The target is a response regulatory domain-containing protein from Actinomycetes.

Target sequence, possibly one domain of the protein: MEIMVLQFGRLRCLIVDDSPRFSDTARRLLERQGITVVGTASNTADAVRSAAELQPDVILVDVELGAESGFELAERLDEDAFPAAVILISTHAEQDLADLIAGSPAVGFVSKSELSSEAIRDLLGAGDGTEGEPVAPVSGPRGR

Starting nanobody, numbered sequentially along the chain: EVQLVESGGGLVQAGGSLRLSCVASGIISGIYYMAWYRQPPGNERDWVATIVGRRTKYADSVKGRFTVSRDNAKNTLYLQMNSLEPEDTATYYCWDTLNRIWGQGTLVTVSS

The two are predicted to dock like this:
């Protein structure tokens, strides 16, 4: 499949994480995979300002922002009526944070070790339960 | 390729209701991350509502009066607009965030 394609435009991403090393690494990874990182922020105040100024499509929010909480930032971004989707990220496994994630207005969660353009796009494009919702036996083989 | 076509606009009196539709064609994976924007005459395009997965968000000016919804079987996004006011007069645009495509717009005029 040749492409000259068609990238109908790239998703525009804001990264919110208090680690410059992680933010730099994530920017390089995501840009190589076709997502434009329009900026980074390291705390709540800067994140809110950058979201308004840069108008990203998606905001990656570390659940631990130094002394601040990324869950609280997700609430604030939702209340401030920004159009961007929020995805929570963490070094912790999703299972360890499941109750907090379920209560969050974020559209999903990605472990930092699994962060990728595909993971982001799956959360944004497949959020309607195509993951083999458990009406049928979830323990059956899932194939990929 | 994906194309978006809005319909349902028209002239309505204040207090009235309209339902806008946005049909996506050239379907690739459904309409999962979509938004409505509007451009009042002589003004910039403003965000109205977003749906992503099961989440919906609204601009403060329309919250409680407008509802965005999706029918995946028809690849159609809807905007139900109730209690319309003259300030809601605008061209309304559908936006597909994953493909970064605008629809052509549909005009809504709310008379006082």
């Amino acid at each position: 499949m040749e492409i000259m394609v068609l990238q109908f435009g790239r998703l525009r991403c804001l990264i919110v994480d208090d680690s410059p090393r992680f933010s730099d690494t994530a920017r390089r990874l995501l840009e190589r995979q076709g997502i434009t990182v329009v900026g980074t922020a390291s705390n709540t105040a800067d994140a809110v300002r950058s979201a308004a100024e840069l108008q990203p499509d998606v905001i990656l929010v570390d659940v631990e922002l130094g002394a601040e909480s990324g869950f609280e930032l997700a609430e604030r971004l939702d209340e401030d009526a920004f159009p961007a989707a929020v995805i929570l990220i963490s070094t912790h496994a999703e299972q360890d944070l499941a109750d907090l994630i379920a209560g969050s207005p974020a559209v999903g969660f990605v472990s930092k070790s699994e962060l990728s353009s595909e993971a982001i796009r799956d959360l944004l494009g497949a959020g309607d339960g195509t993951e083999g919702e458990p009406v049928a036996p979830v323990s059956g083989p899932r194939g990929r | 390729e994906v194309q978006l076509v809005e319909s349902g606009g028209g002239l309505v009196q204040a207090g009235g209701s309209l339902r806008l539709s946005c049909v996506a064609s050239g379907i690739i994976s459904g309409i999962y991350y979509m938004a409505w924007y509007r451009q009042p005459p002589g003004n910039e395009r403003d965000w109205v509502a977003t749906i992503v997965g099961r989440r919906t968000k609204y601009a403060d000016s329309v919250k409680g009066r407008f509802t965005v919804s999706r029918d995946n079987a028809k690849n159609t996004l809807y905007l139900q607009m109730n209690s319309l006011e003259p300030e809601d007069t605008a061209t309304y645009y559908c936006w597909d965030t994953l493909n970064r495509i605008w629809g052509q717009g549909t005009l809504v005029t709310v008379s006082s």

All structures and binding outcomes here are computer predictions, and none has been measured.

## Design 1: Y33R

In the Y33R variant, predicted binding is weaker than in the parent, which for now is the starting nanobody. The mutation replaces an aromatic ring in CDR1 with a flexible, positively charged side chain. Neither nanobody can be placed reliably on the target, so no contacts explain the loss. Tyr33 stays.

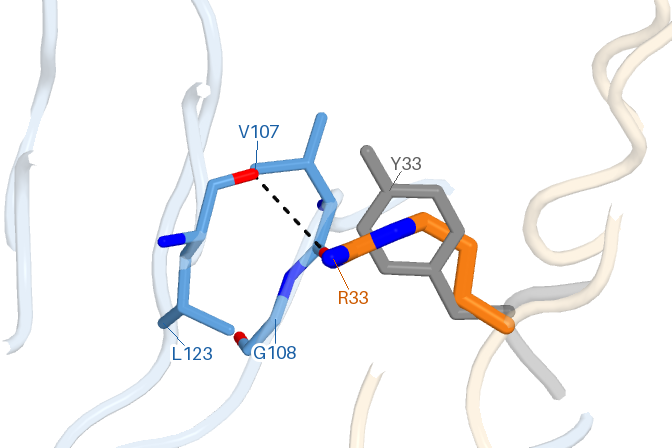
Y33R near target Val107, Gly108 and Leu123, with the old binder laid onto the new pose; in close-ups the old side chain is gray, the new one orange and the target's residues blue. Here and below, any dashes link polar atoms that lie close in one sampled model; the discussion ignores those that don't recur across predictions.

## Design 2: V52N

The mutation V52N, in CDR2, is predicted to be unfavorable for binding. Asparagine is close to valine in size, but its polar amide needs hydrogen-bond partners if it is buried. That could be the cost, although the binding geometry is too uncertain to tell. Val52 is kept.

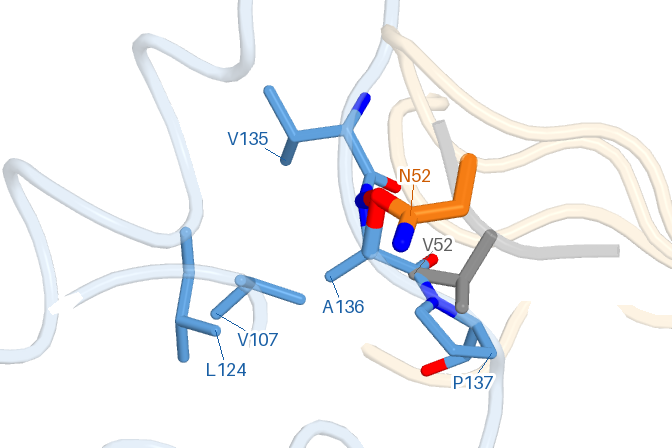
V52N with target Val107, Leu124, Val135, Ala136 and Pro137.

## Design 3: T97V

The binder is altered by T97V, and its predicted grip on the target stays about as it was. This CDR3 mutation exchanges a hydroxyl for a methyl while preserving the branched shape. Val97 rests against target Asp57, but the parent has no trustworthy placement to compare it with. With no clear gain, Thr97 remains.

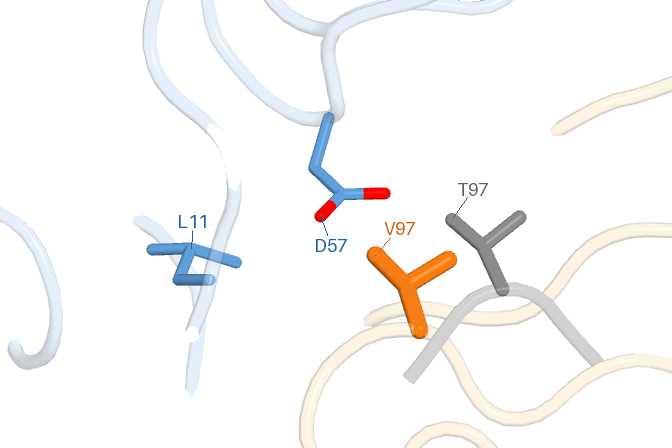
T97V with target Leu11 and Asp57.

## Design 4: R55Y and R100Y

With R55Y in CDR2 and R100Y in CDR3, the design is expected to bind more weakly than the parent. Two positive charges give way to aromatic rings, and the position on the target remains unresolved. This design alone cannot say which mutation does the harm, and neither is adopted.

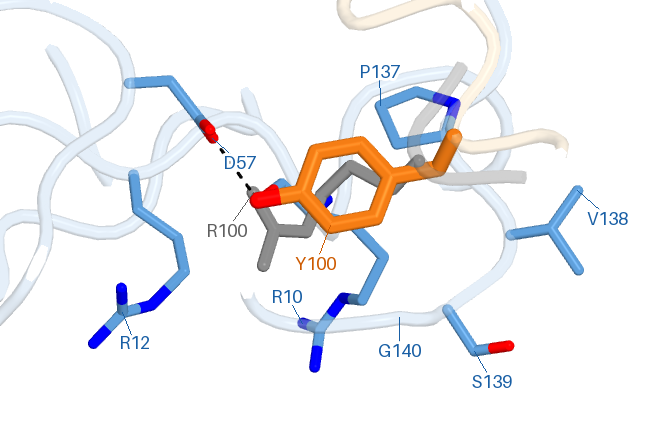
R100Y with target residues including Arg10, Arg12 and Asp57.

## Design 5: R100G

On its own, R100G has an unfavorable effect on predicted binding. Glycine removes the whole side chain and makes the CDR3 backbone more flexible. The loss suggests that the arginine contributes something, though without a dependable model of the complex we cannot separate charge from reach or loop shape. Arg100 stays.

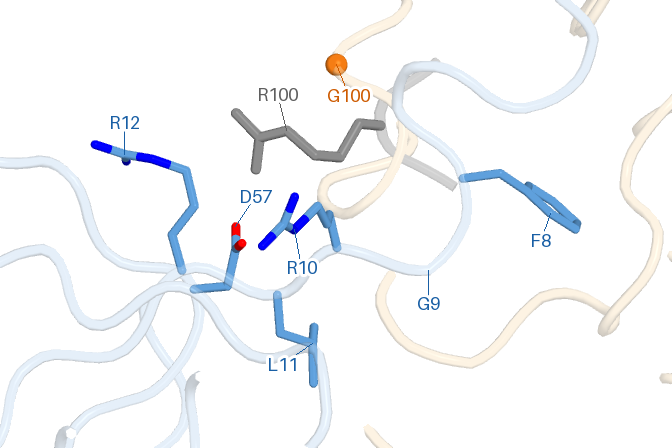
R100G with target Phe8 through Arg12, and Asp57.

## Design 6: R55Y

Making R55Y alone loosens the binder's modelled grip. This isolates half of design 4 and shows that the CDR2 mutation is costly even with Arg100 intact. Whether R100Y adds to that cost is still unknown. The docking is again uncertain, and the parent is unchanged.

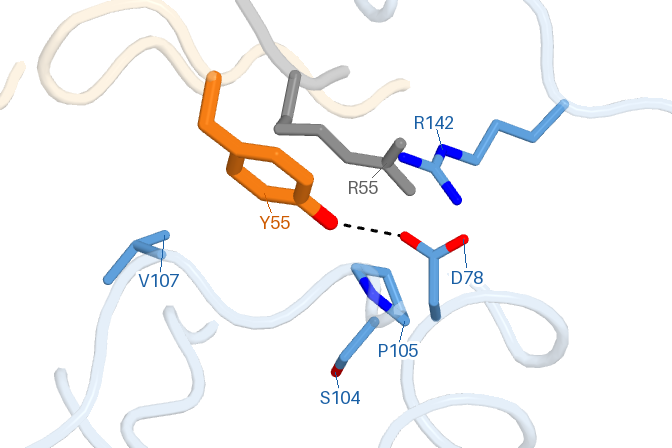
R55Y with target Asp78, Ser104, Pro105, Val107 and Arg142.

## Design 7: K57V and R100F

The variant carrying K57V in CDR2 and R100F in CDR3 has weaker predicted binding than the parent. Both mutations trade a long, charged side chain for a hydrophobic one. There are no reliable contacts to assign the loss to either, although every design lacking Arg100 has so far fallen short. Both are discarded.

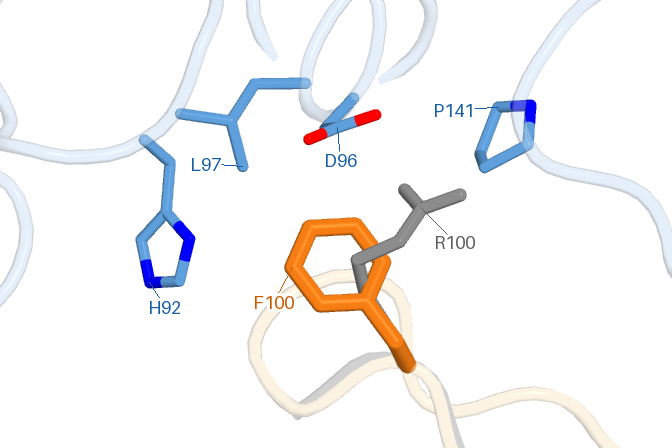
R100F near target His92, Asp96, Leu97 and Pro141, with the old binder laid onto the new pose.

## Design 8: T50A

T50A is computed to be unfavorable for binding. It strips a hydroxyl and a methyl from a residue at the start of CDR2. Those groups might touch the target or support the loop, but the complex is too poorly defined to decide. Thr50 is retained.

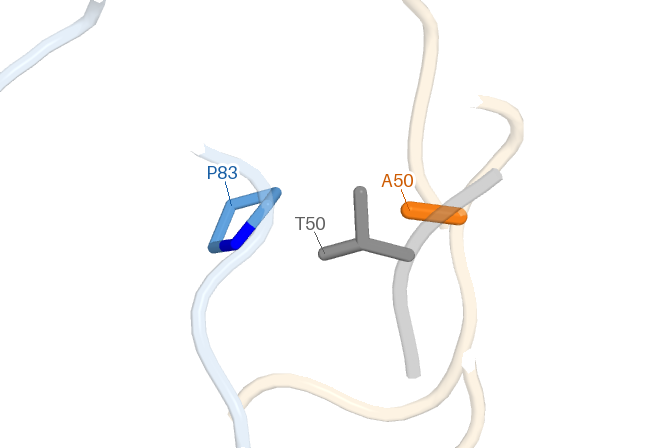
T50A with target Pro83.

## Design 9: R55M

Changing the binder by R55M loosens its predicted hold. Methionine keeps much of arginine's length and flexibility but lacks its charged, hydrogen-bonding tip. Since tyrosine also does worse here, that tip may be what matters. No well-defined pose is available to check this inference, and Arg55 stays.

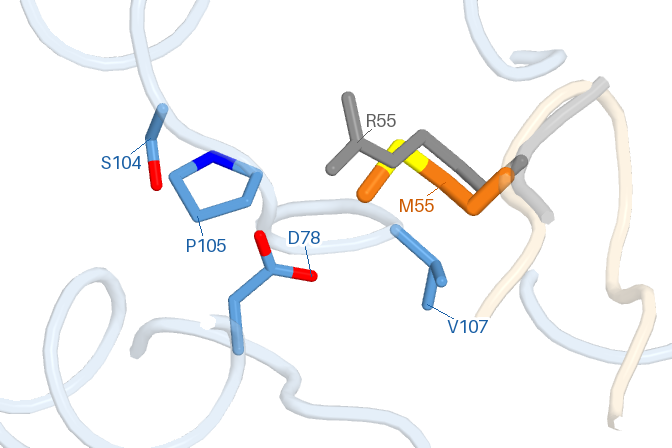
R55M with target Asp78, Ser104, Pro105 and Val107.

## Design 10: Y32T

In the Y32T variant, predicted binding is stronger than in the parent. The nanobody now has a credible position on the target, with Thr32 of CDR1 lying against target Gly125. Glycine has no side chain, so a partner can come right up to its backbone, and a compact threonine may manage that more easily than a bulky tyrosine. This design becomes the parent.

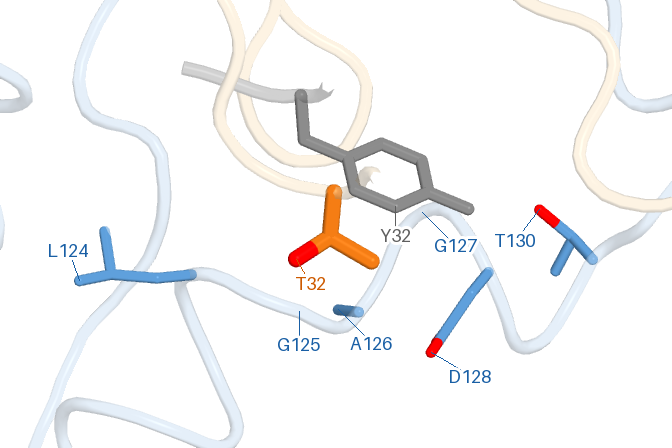
Y32T with target Leu124 through Asp128, and Thr130.

## Design 11: L98T

The CDR3 mutation L98T is about neutral for predicted binding. The parent's Leu98 sits against target Leu11, whereas the smaller, more polar threonine only grazes Leu11 and Gly9. The binder also moves, bringing its Ile101 against target Phe8. One hydrophobic contact may be making up for another, so a neutral result need not mean that a position is unimportant. Leu98 is kept.

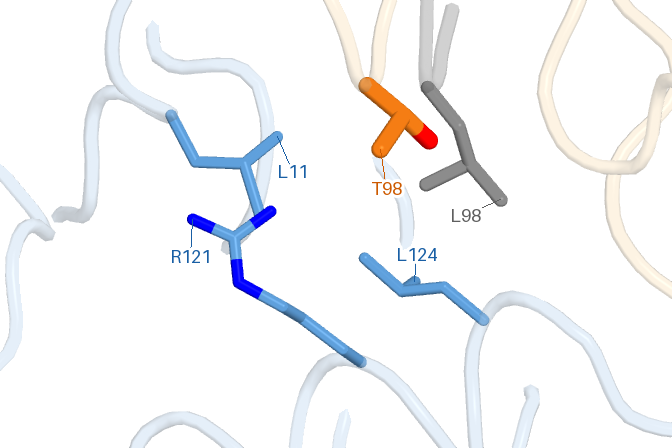
L98T with target Leu11, Arg121 and Leu124.

## Design 12: G30K

After G30K in CDR1, the binder's expected grip is much the same. Gly30 has no consistent contact with the target, and lysine just brushes target Gly125. As the nanobody repositions, its Thr32 gains a hydrogen bond to the backbone of Gly125, while its Leu98 loses contact with target Leu11. The gain and loss plausibly cancel, and the mutation is not carried forward.

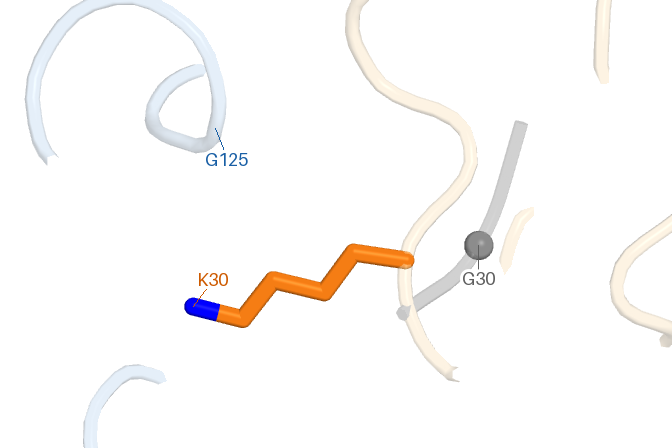
G30K with target Gly125.

## Design 13: S29V

With S29V in CDR1, the modelled association is stronger than the parent's. Ser29 makes only a glancing contact with target Asp128, and valine makes no lasting contact at all, so its own contacts do not explain the gain. The binder does settle differently, placing its Asn99 against target Phe8. Valine's branched side chain may act indirectly by restricting the shape of the loop. S29V joins Y32T in the parent.

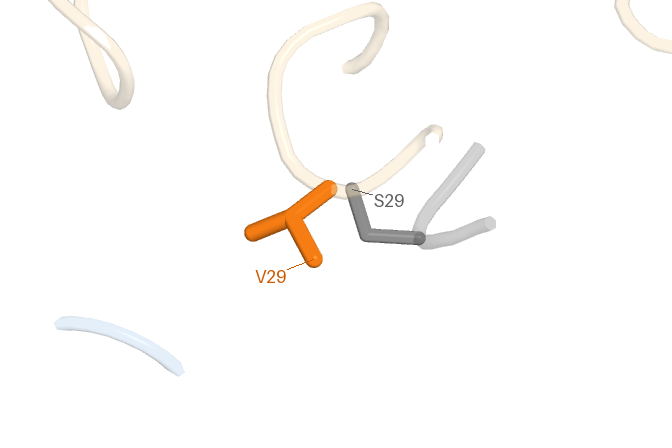
S29V, with no target residue close enough to be drawn.

## Design 14: G53A

G53A, in CDR2, is favorable for predicted binding. Gly53 skims target Leu124 and Gly127, while alanine lightly touches Val107, Leu123, Leu124 and Ala126. An added methyl suits these nonpolar neighbors and also limits backbone freedom.

The binder moves as well, so that its Arg54 forms a salt bridge with target Glu133 and its Asn99 leaves target Phe8. The benefit could come from the methyl's contacts, the new orientation or both. This design is the new parent.

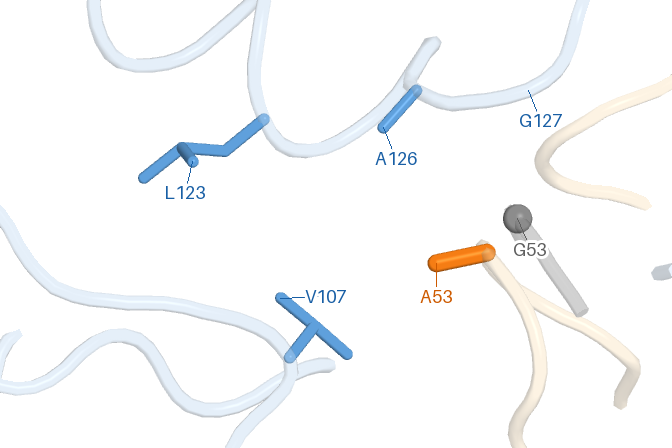
G53A with target Val107, Leu123, Ala126 and Gly127.

## Design 15: Y33F and L98F

Together, Y33F in CDR1 and L98F in CDR3 tighten the binder's predicted grip. In the parent, Tyr33 hydrogen-bonds to the backbone of target Asp57 and Ala85 and leans on Ala85 and Leu124. Phe33, lacking the hydroxyl, gives up those bonds and lies against Asp57 and Leu124.

The parent's Leu98 contacts target Leu11 and Leu124 and makes a backbone-to-backbone hydrogen bond with Gly9. In the adjusted pose, Phe98 loses that bond, keeps both leucines and extends to Ala126. Better hydrophobic packing around Leu124 may outweigh the lost hydrogen bonds, which in any case have to compete with water. Neither mutation is tested alone, so the credit belongs to the pair, and both are carried forward.

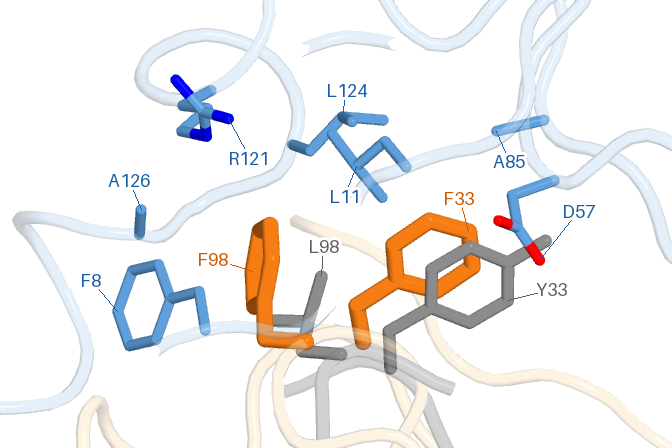
Y33F and L98F with target residues including Leu11, Asp57, Ala85, Leu124 and Ala126.

## Design 16: R54G

The R54G variant is predicted to bind more strongly than the parent. By now binder Arg54, in CDR2, no longer shows the salt bridge of design 14 and only brushes target Asp128. Glycine makes no regular contact, so no new interaction at this position accounts for the gain. The binder shifts again, and perhaps a more flexible turn lets the neighboring residues seat better. R54G enters the parent.

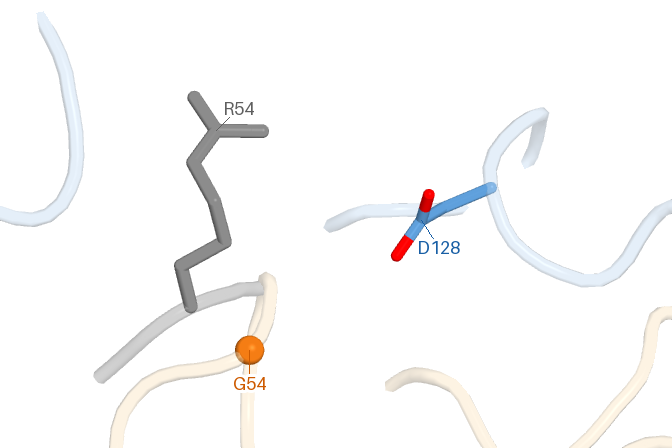
R54G with target Asp128.

## Design 17: G30Q and A53M

The combination of G30Q in CDR1 and A53M in CDR2 is unfavorable for computed binding. Where Gly30 has no stable partner, glutamine reaches target Phe8, Ala126 and Gly129. Met53 keeps alanine's contact with target Leu124 and adds Gly125. The binder is displaced, with its Thr32 gaining hydrogen bonds to the backbone of Leu124 and Gly125 and its Phe33 meeting target Ala85.

These extra contacts do not explain the loss. The larger side chains may force a poorer overall fit, but neither can be singled out, and both are dropped.

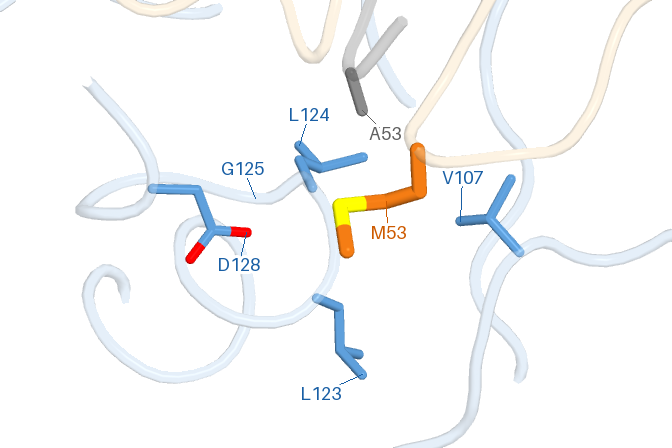
A53M with target Val107, Leu123, Leu124, Gly125 and Asp128.

## The resulting nanobody

The best is design 16, which carries S29V, Y32T, Y33F, G53A, R54G and L98F. Its predicted binding is far better than that of the starting nanobody, and its interface is modelled with confidence.

Final sequence: EVQLVESGGGLVQAGGSLRLSCVASGIIVGITFMAWYRQPPGNERDWVATIVAGRTKYADSVKGRFTVSRDNAKNTLYLQMNSLEPEDTATYYCWDTFNRIWGQGTLVTVSS

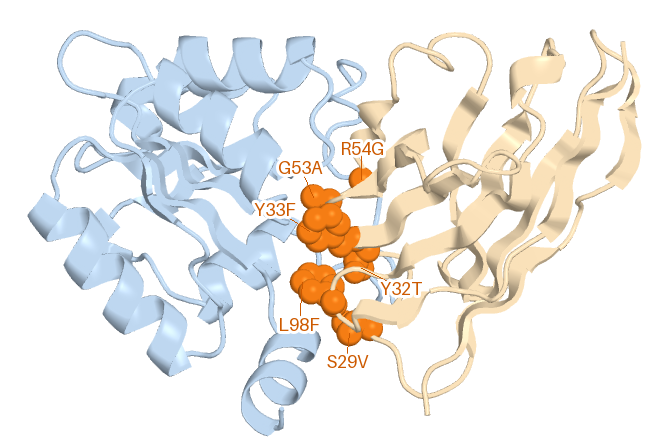
The whole final complex, with the target in pale blue, the binder in pale orange and the side chains that differ from the start as orange spheres.

## What this target wants

The predictions favor a hydrophobic cluster around target Leu124, a helix residue touched by binder Phe33, Val52, Ala53 and Phe98. Phenylalanines at 33 and 98 work as a pair, with Phe98 also meeting target Leu11, Arg121 and Ala126. Position 52 favors valine over polar asparagine, and position 53 favors alanine over glycine. Beside this cluster, a small threonine at 32 fits against target Gly125, and framework Trp47 supplies a broad aromatic surface for target Ala81, Phe82 and Pro83.

Long, basic side chains provide the polar contacts. Binder Arg55 hydrogen-bonds to the backbone of target Ala106 and lies along Val107, while binder Lys57 bonds to the backbone of Phe82 and Ala84. Binder Arg100 bonds to the backbone of target Arg10 and forms a salt bridge with Asp57, despite the like charge of target Arg12 nearby. Binder Thr97 also rests on Asp57. Away from direct contact, valine at 29 and glycine at 54 are preferred, possibly for their effect on loop shape.

The predictions argue against arginine at 33, alanine at 50, replacing Arg55 or Arg100, and enlarging 30 and 53 together. The evidence for keeping Lys57 is less direct, since it is only mutated alongside Arg100. Overall, they favor a close nonpolar fit flanked by well-placed basic residues, and added contacts alone are no guide to a better design.